Side-chain changes in a minibinder against a MarR family regulator

The target is a DNA-binding MarR family transcriptional regulator from Actinomycetes.

Target sequence: MVDNIDNPVDDQVPGWHLALLLLAGFRDLVDETHRDLAQRGHAGSRPAHGFALQAIGSGSTNAELAAALGVSKQAAAKTIASLEREGYVERTADSGDARRVLVQPTARGAEFLRLSAAAFEQATARWRARIGDDGVHNLGIALRELDLPTTRFDLAAWSG

Starting binder sequence: SNFLLFVYTEFSKMLIDMGKSYAKMAGNESEANREFYRSVLSLESKLKKYVAEGDTDGARKVFNDLWDLIFIQ

Structure prediction before any mutation:
């Protein structure tokens, strides 16, 4: 057993363990949401689809999506193709410029986002049942106090 | 660096489990799902290799590639 970390006396959460617990919590919320979506006709979806659809909003070019997600245009194009295969977006000509192509959500994409939001609320309600309303509230407040970026994940910065 | 290797390993294992679960729930013959699943398995194989070698930088790269596959791409 490699033990380079704080090996605390009994009741403390070591820093590395906190990081793992946060990831486990994230997994629990995302897995429940995904499981519910799979049962409702969205079995081919992945978390990346939800994040990308939210960034697309009412419509986005490839370049705008790439900027919003913090990825290359090539990566954004791959994500758009994946969303198209699942029926979540379609391409339309920009009304102000026929050479600009907008990616817009379909009715199916809008349904996916609505169901996803409801599923996240249901997963959070299960947390409230286990750790109480105050437990969930205090956790949310504490995380918000850290003022961490929430609109984009820069894996290079995160990986250190 | 043994600490970082342990952390990247445990985080990567969790992401691998998530990826396998998502591929299983998709449960159809789509080529996109098969490609996604193969990517998860390939990264799992790389993780095992890097852990056996004690290669922390390799394990970190596997973690980042898994995150990108599941949450970014």
């Amino acid at each position: 057993m490699v033990d380079n970390i704080d090996n605390p006396v009994d009741d403390q959460v070591p820093g590395w363990h906190l990081a793992l617990l946060l990831l486990a919590g994230f997994r629990d919320l995302v897995d429940e949401t995904h499981r519910d979506l799979a049962q409702r006709g969205h079995a081919g979806s992945r978390p990346a689809h939800g994040f990308a659809l939210q960034a697309i909003g009412s419509g986005s070019t490839n370049a705008e999506l790439a900027a919003a997600l913090g990825v290359s245009k090539q990566a954004a194009a791959k994500t758009i193709a994946s969303l198209e295969r699942e029926g979540y977006v379609e391409r339309t000509a920009d009304s102000g410029d026929a050479r600009r192509v907008l990616v817009q959500p379909t009715a199916r994409g809008a349904e996916f986002l609505r169901l996803s939001a409801a599923a996240f609320e249901q997963a959070t309600a299960r947390w409230r049942a286990r750790i109480g309303d105050d437990g969930v509230h205090n956790l949310g407040i504490a995380l918000r106090e850290l003022d961490l970026p929430t609109t984009r994940f820069d894996l290079a910065a995160w990986s250190g | 660096s043994n600490f970082l290797l342990f952390v990247y390993t445990e985080f990567s294992k969790m992401l691998i489990d998530m990826g396998k679960s998502y591929a299983k729930m998709a449960g159809n013959e789509s080529e996109a799902n098969r490609e996604f699943y193969r990517s998860v398995l390939s990264l799992e194989s790389k993780l095992k290799k890097y852990v056996a070698e004690g290669d922390t930088d390799g394990a970190r790269k596997v973690f980042n590639d898994l995150w990108d596959l599941i949450f970014i791409q």

All structures and binding outcomes described here are predicted by computation rather than measured.

The first mutant, Y22F, removes the hydroxyl from binder Tyr22, a first-helix residue that hydrogen-bonds to target Asp31 and rests against His34 and Pro47. By the model's reckoning, it binds about as well as the starting design, which remains the running best. The ring keeps target His34 and Pro47 and adds Val30, while binder Ile72 meets target Arg152. Extra packing may offset the lost hydrogen bond.

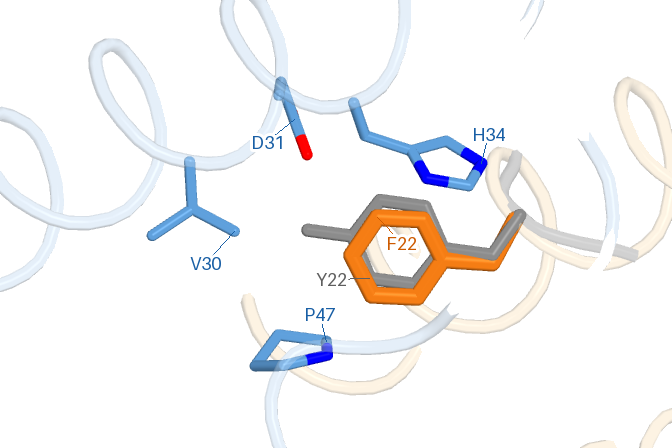
Y22F, with the old side chain gray, the new one orange, and target Val30, Asp31, His34 and Pro47 blue. Each close-up shows one of several predicted models, with close polar atoms joined by dashes; the discussion ignores those that don't recur across predictions.

M25R puts a charge one turn along, where binder Met25 touches target His34, Arg35 and Ala38. The predicted call is no real difference. Arginine retains only target Arg35, a like charge, and binder Ile72 reaches target Val71. Solvent may soften the repulsion.

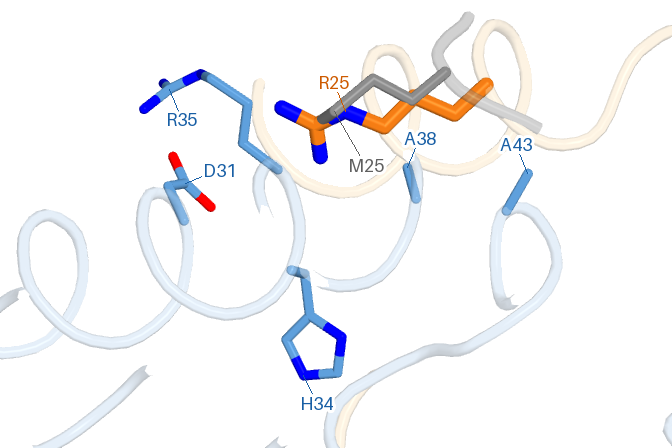
M25R beside target His34, Arg35 and Ala38.

W67F shrinks Trp67 in the binder's third helix, which lies against target Phe26, Phe153 and Leu155. For this binder, the mutation is modelled as roughly neutral. Phenylalanine keeps only target Leu155, while binder Asp17 forms a salt bridge with target Arg27. The larger ring appears dispensable.

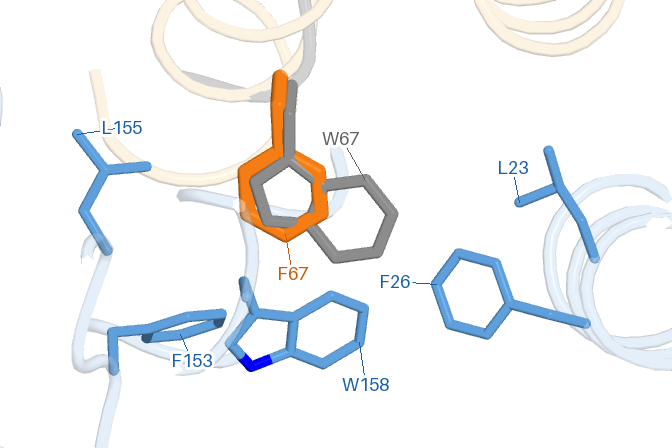
W67F among target Phe26, Phe153 and Leu155.

Y8M replaces Tyr8 of the binder's first helix, which just grazes target Ser159. Following this mutation, predicted binding is essentially unaltered. Methionine finds no lasting partner, although binder Tyr22 adds packing against target Asp31. Position 8 probably contributes little to the interface.

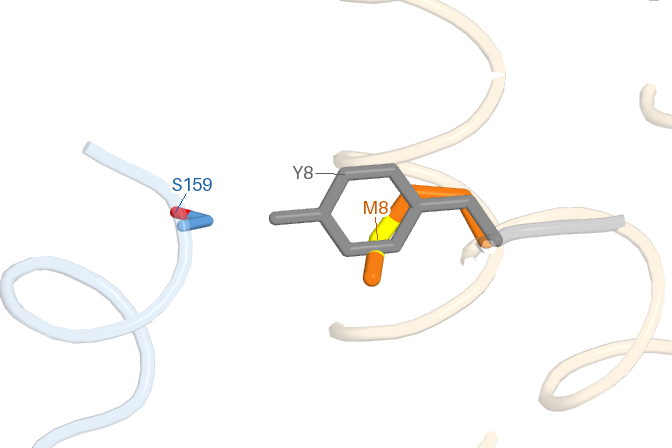
Y8M near target Ser159.

F3I changes Phe3, which sits near the binder's amino terminus against target Trp16. The computed outcome is a gain in binding, and this mutant becomes the running best. Isoleucine still touches Trp16. Farther along, target Arg27 loses its contact with binder Met14 and forms a salt bridge with binder Asp17. The smaller, branched side chain may fit the indole better; the bridge alone is a doubtful explanation, since it also appears with W67F.

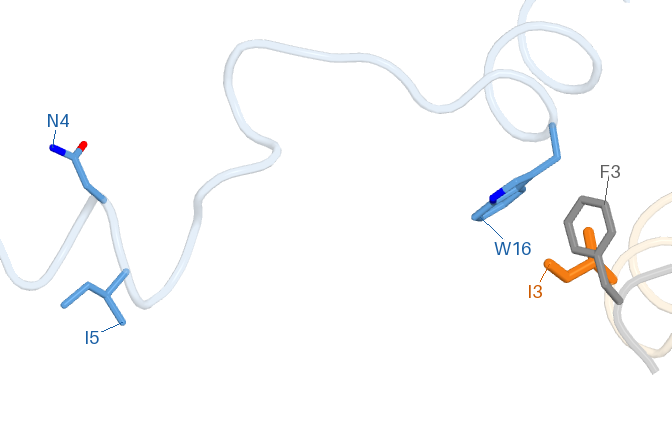
F3I with target Asn4, Ile5 and Trp16.

Q73E makes an acid of the binder's terminal Gln73, which has a backbone hydrogen bond with target Thr79. With Q73E, the binder's predicted hold is about the same. Glutamate only brushes target Arg46, Ala48 and Thr79, suggesting that the hydrogen bond at this chain end is worth little.

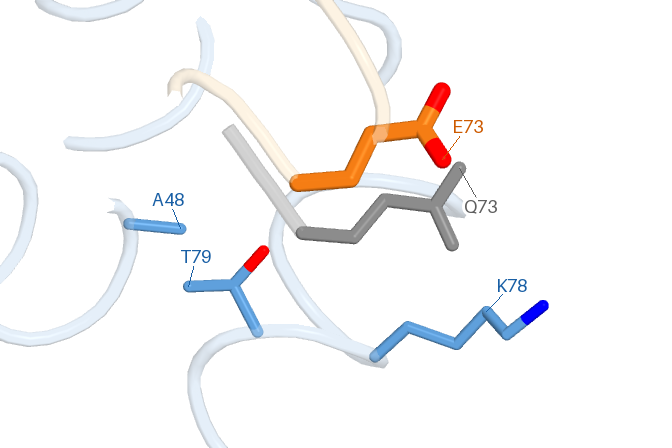
Q73E near target Ala48, Lys78 and Thr79.

A32D introduces a carboxylate in the binder's second helix, where Ala32 touches target Arg85. By the model's reckoning, this mutant binds more strongly than the running best, and A32D is carried forward with F3I. Aspartate forms salt bridges with target Arg46 and Arg85 and a hydrogen bond to Ser82. It likely supplies the countercharge that alanine cannot offer this basic patch.

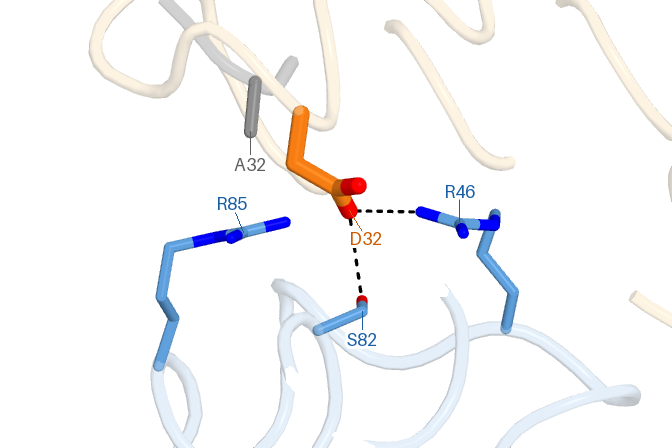
A32D with target Arg46, Ser82 and Arg85.

D32M exchanges that aspartate, with its links to target Arg46, Ser82 and Arg85, for a longer, nonpolar residue. The call is weaker predicted binding, so Asp32 stays. Methionine lies against Ser82 and Arg85 without the polar bonds. Binder Ser30 gains a hydrogen bond to target Arg85, and binder Met25 loses target Ala38. The comparison suggests that this patch rewards charge and hydrogen bonding more than coverage.

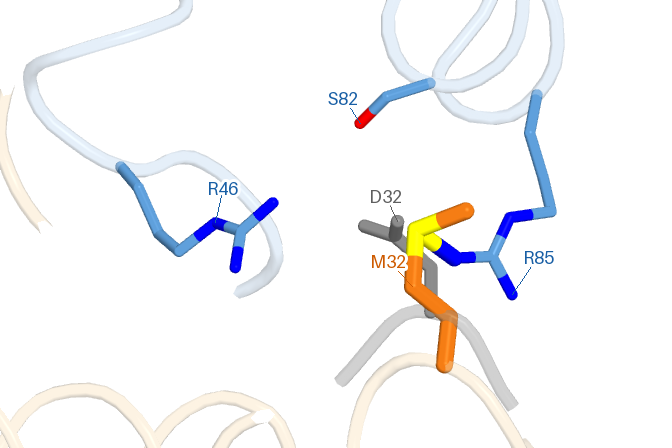
D32M with target Arg46, Ser82 and Arg85.

F71W enlarges Phe71 of the binder's third helix, which nestles among target Phe26, Pro47 and Phe51. For this binder, the mutation is predicted to hinder binding severely, and it is dropped. Tryptophan keeps those neighbours and adds target Val30. Binder Asp68 pairs with target Arg152, while binder Met25 leaves target Ala38. These contacts do not explain so large a loss, though the indole may be too bulky to sit comfortably.

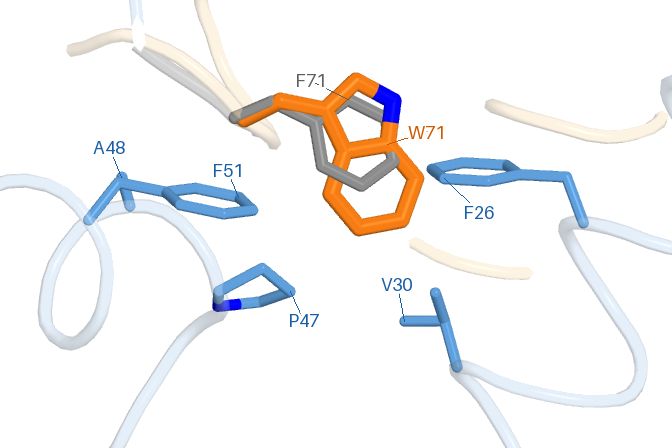
F71W among target Phe26, Val30, Pro47 and Phe51.

I72L shifts the branch point of binder Ile72, which skims target Ala48, Leu69, Val71 and Phe153. Following the mutation, modelled binding is much as before. Leucine settles against target Val71, and binder Met25 loses target Ala38. This apparently peripheral position accepts either isomer.

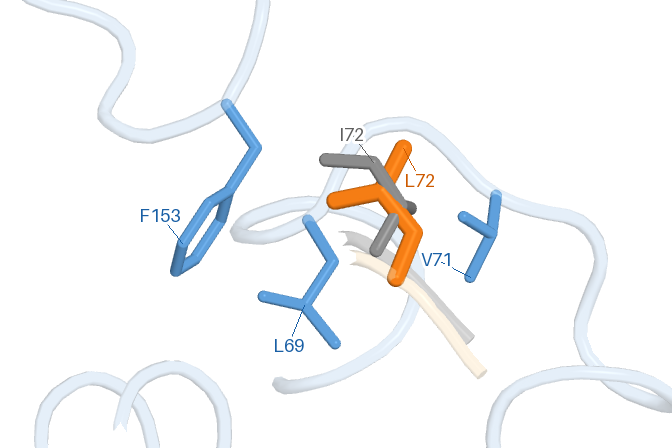
I72L near target Leu69, Val71 and Phe153.

F71L places an aliphatic side chain where binder Phe71 meets target Phe26, Pro47 and Phe51. The predicted outcome is a loss of binding, and phenylalanine is retained. Leucine reaches the same residues, but binder Met25, Trp67 and Ile70 lose their packing with target Ala38, Phe26 and Pro47, respectively. Together with F71W, this suggests a pocket matched to the size and flat shape of a phenyl ring.

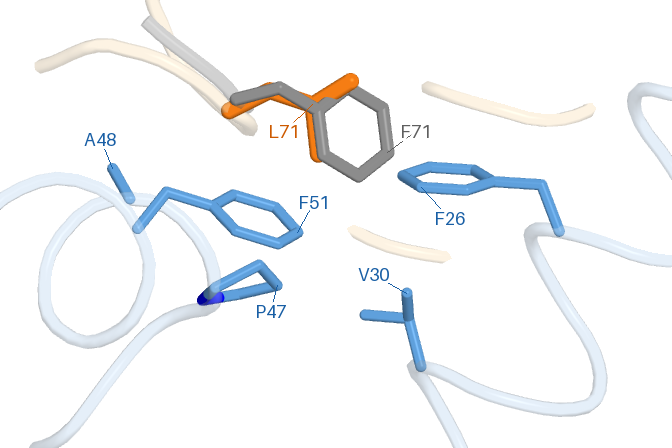
F71L among target Phe26, Pro47 and Phe51.

F11I alters Phe11 in the binder's first helix, which covers target Ala19, Leu20 and Leu23. With F11I, the computed hold on the target is effectively unchanged. Isoleucine keeps only Leu23. Binder Glu10 and Met25 part from target Leu20 and Ala38, and binder Asp17 loses its bridge to target Arg27. Reduced bulk may compensate for these losses.

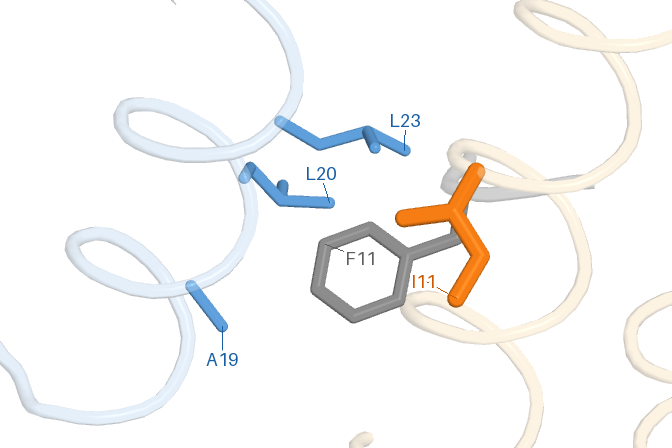
F11I beside target Ala19, Leu20 and Leu23.

F11A trims the same phenylalanine, still lying against target Ala19, Leu20 and Leu23, to a methyl group. By the model's reckoning, this mutant is a stronger binder, and F11A joins F3I and A32D in the running best. Alanine scarcely reaches Leu20 and Leu23, but the surrounding contacts lost with isoleucine survive. A small residue may let the helix seat more easily, although the contacts alone do not establish this.

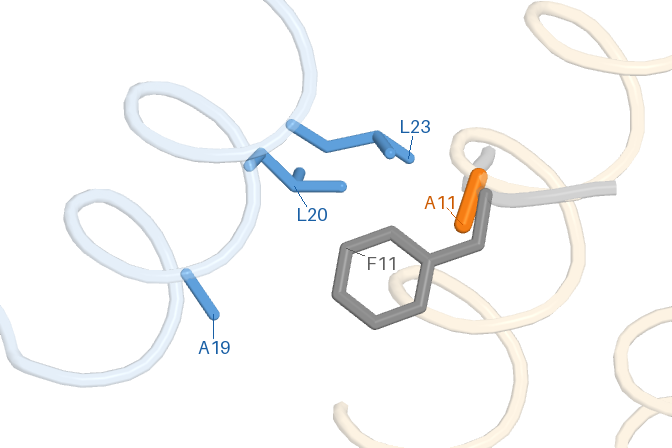
F11A beside target Ala19, Leu20 and Leu23.

M18Q brings an amide into the first helix, where binder Met18 lies along target Arg27, Val30 and Asp31. The predicted call is worse, so methionine stays. Glutamine hydrogen-bonds to Asp31 but gives up Val30. The salt bridge from binder Asp17 to target Arg27 disappears, while one forms from binder Asp68 to target Arg152. The new hydrogen bond probably fails to repay the lost nonpolar contact and the cost of stripping water from the amide.

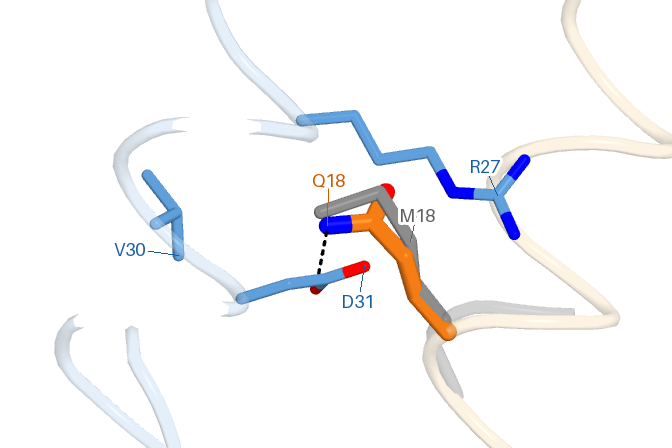
M18Q with target Arg27, Val30 and Asp31.

A26V adds bulk late in the first helix, where binder Ala26 lightly touches target loop residues Ala43 and Gly44. For this binder, the mutation is expected to hinder binding, and it is not kept. Valine presses against Gly44. It may crowd the loop, and its branched side chain also suits a helix less well than alanine does.

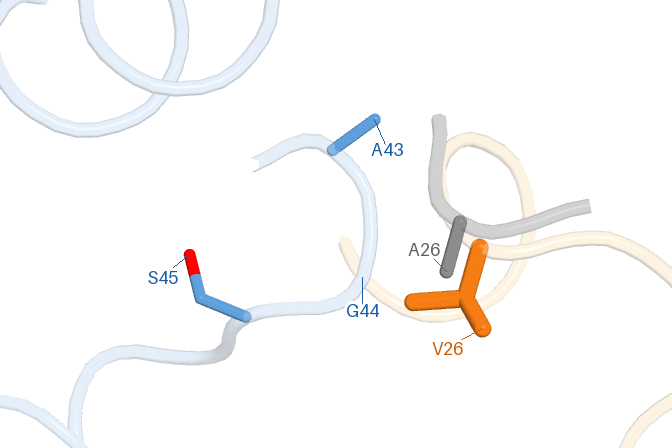
A26V near target Ala43, Gly44 and Ser45.

I70T puts a smaller, polar residue in the third helix, where binder Ile70 touches target Pro47 and shares a main-chain hydrogen bond with target Ala48. Following I70T, predicted binding is largely unaltered, and the running best stands. Threonine loses Pro47 but preserves the hydrogen bond, so the backbone may matter more here than the side chain.

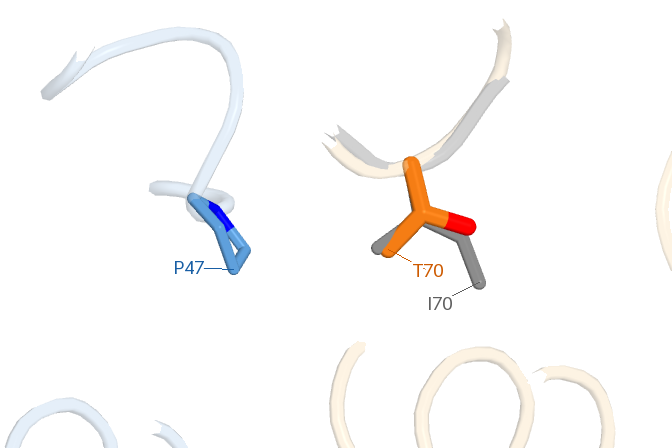
I70T beside target Pro47.

The best design overall carries F3I, F11A and A32D. It is predicted to bind far better than the starting design, and its interface is modelled with confidence.

Final binder sequence: SNILLFVYTEASKMLIDMGKSYAKMAGNESEDNREFYRSVLSLESKLKKYVAEGDTDGARKVFNDLWDLIFIQ

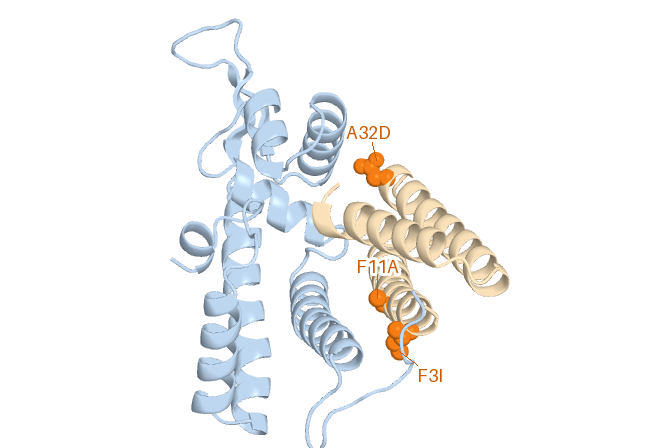
The final complex, with the target pale blue, the binder pale orange, and the side chains changed by F3I, F11A and A32D as orange spheres.

The predictions favor a largely nonpolar interface supported by well-placed acids. On the binder's first helix, they prefer isoleucine at position 3 against target Trp16, methionine at 18 against target Val30, and alanine at 11 and 26. Binder Asp17 pairs with target Arg27, though that position is not itself varied. On the second helix, they favor aspartate at 32, which in the final model bonds to target Ser82 and Arg85. On the third, they favor phenylalanine at 71, among target Phe26, Pro47 and Phe51.

Binder positions 8, 22, 25, 67, 70, 72 and 73 each tolerate the one substitution tried. The predictions disfavor methionine at 32, glutamine at 18, valine at 26, and leucine or especially tryptophan at 71. Matching shape and charge appears to serve this target better than simply adding contact.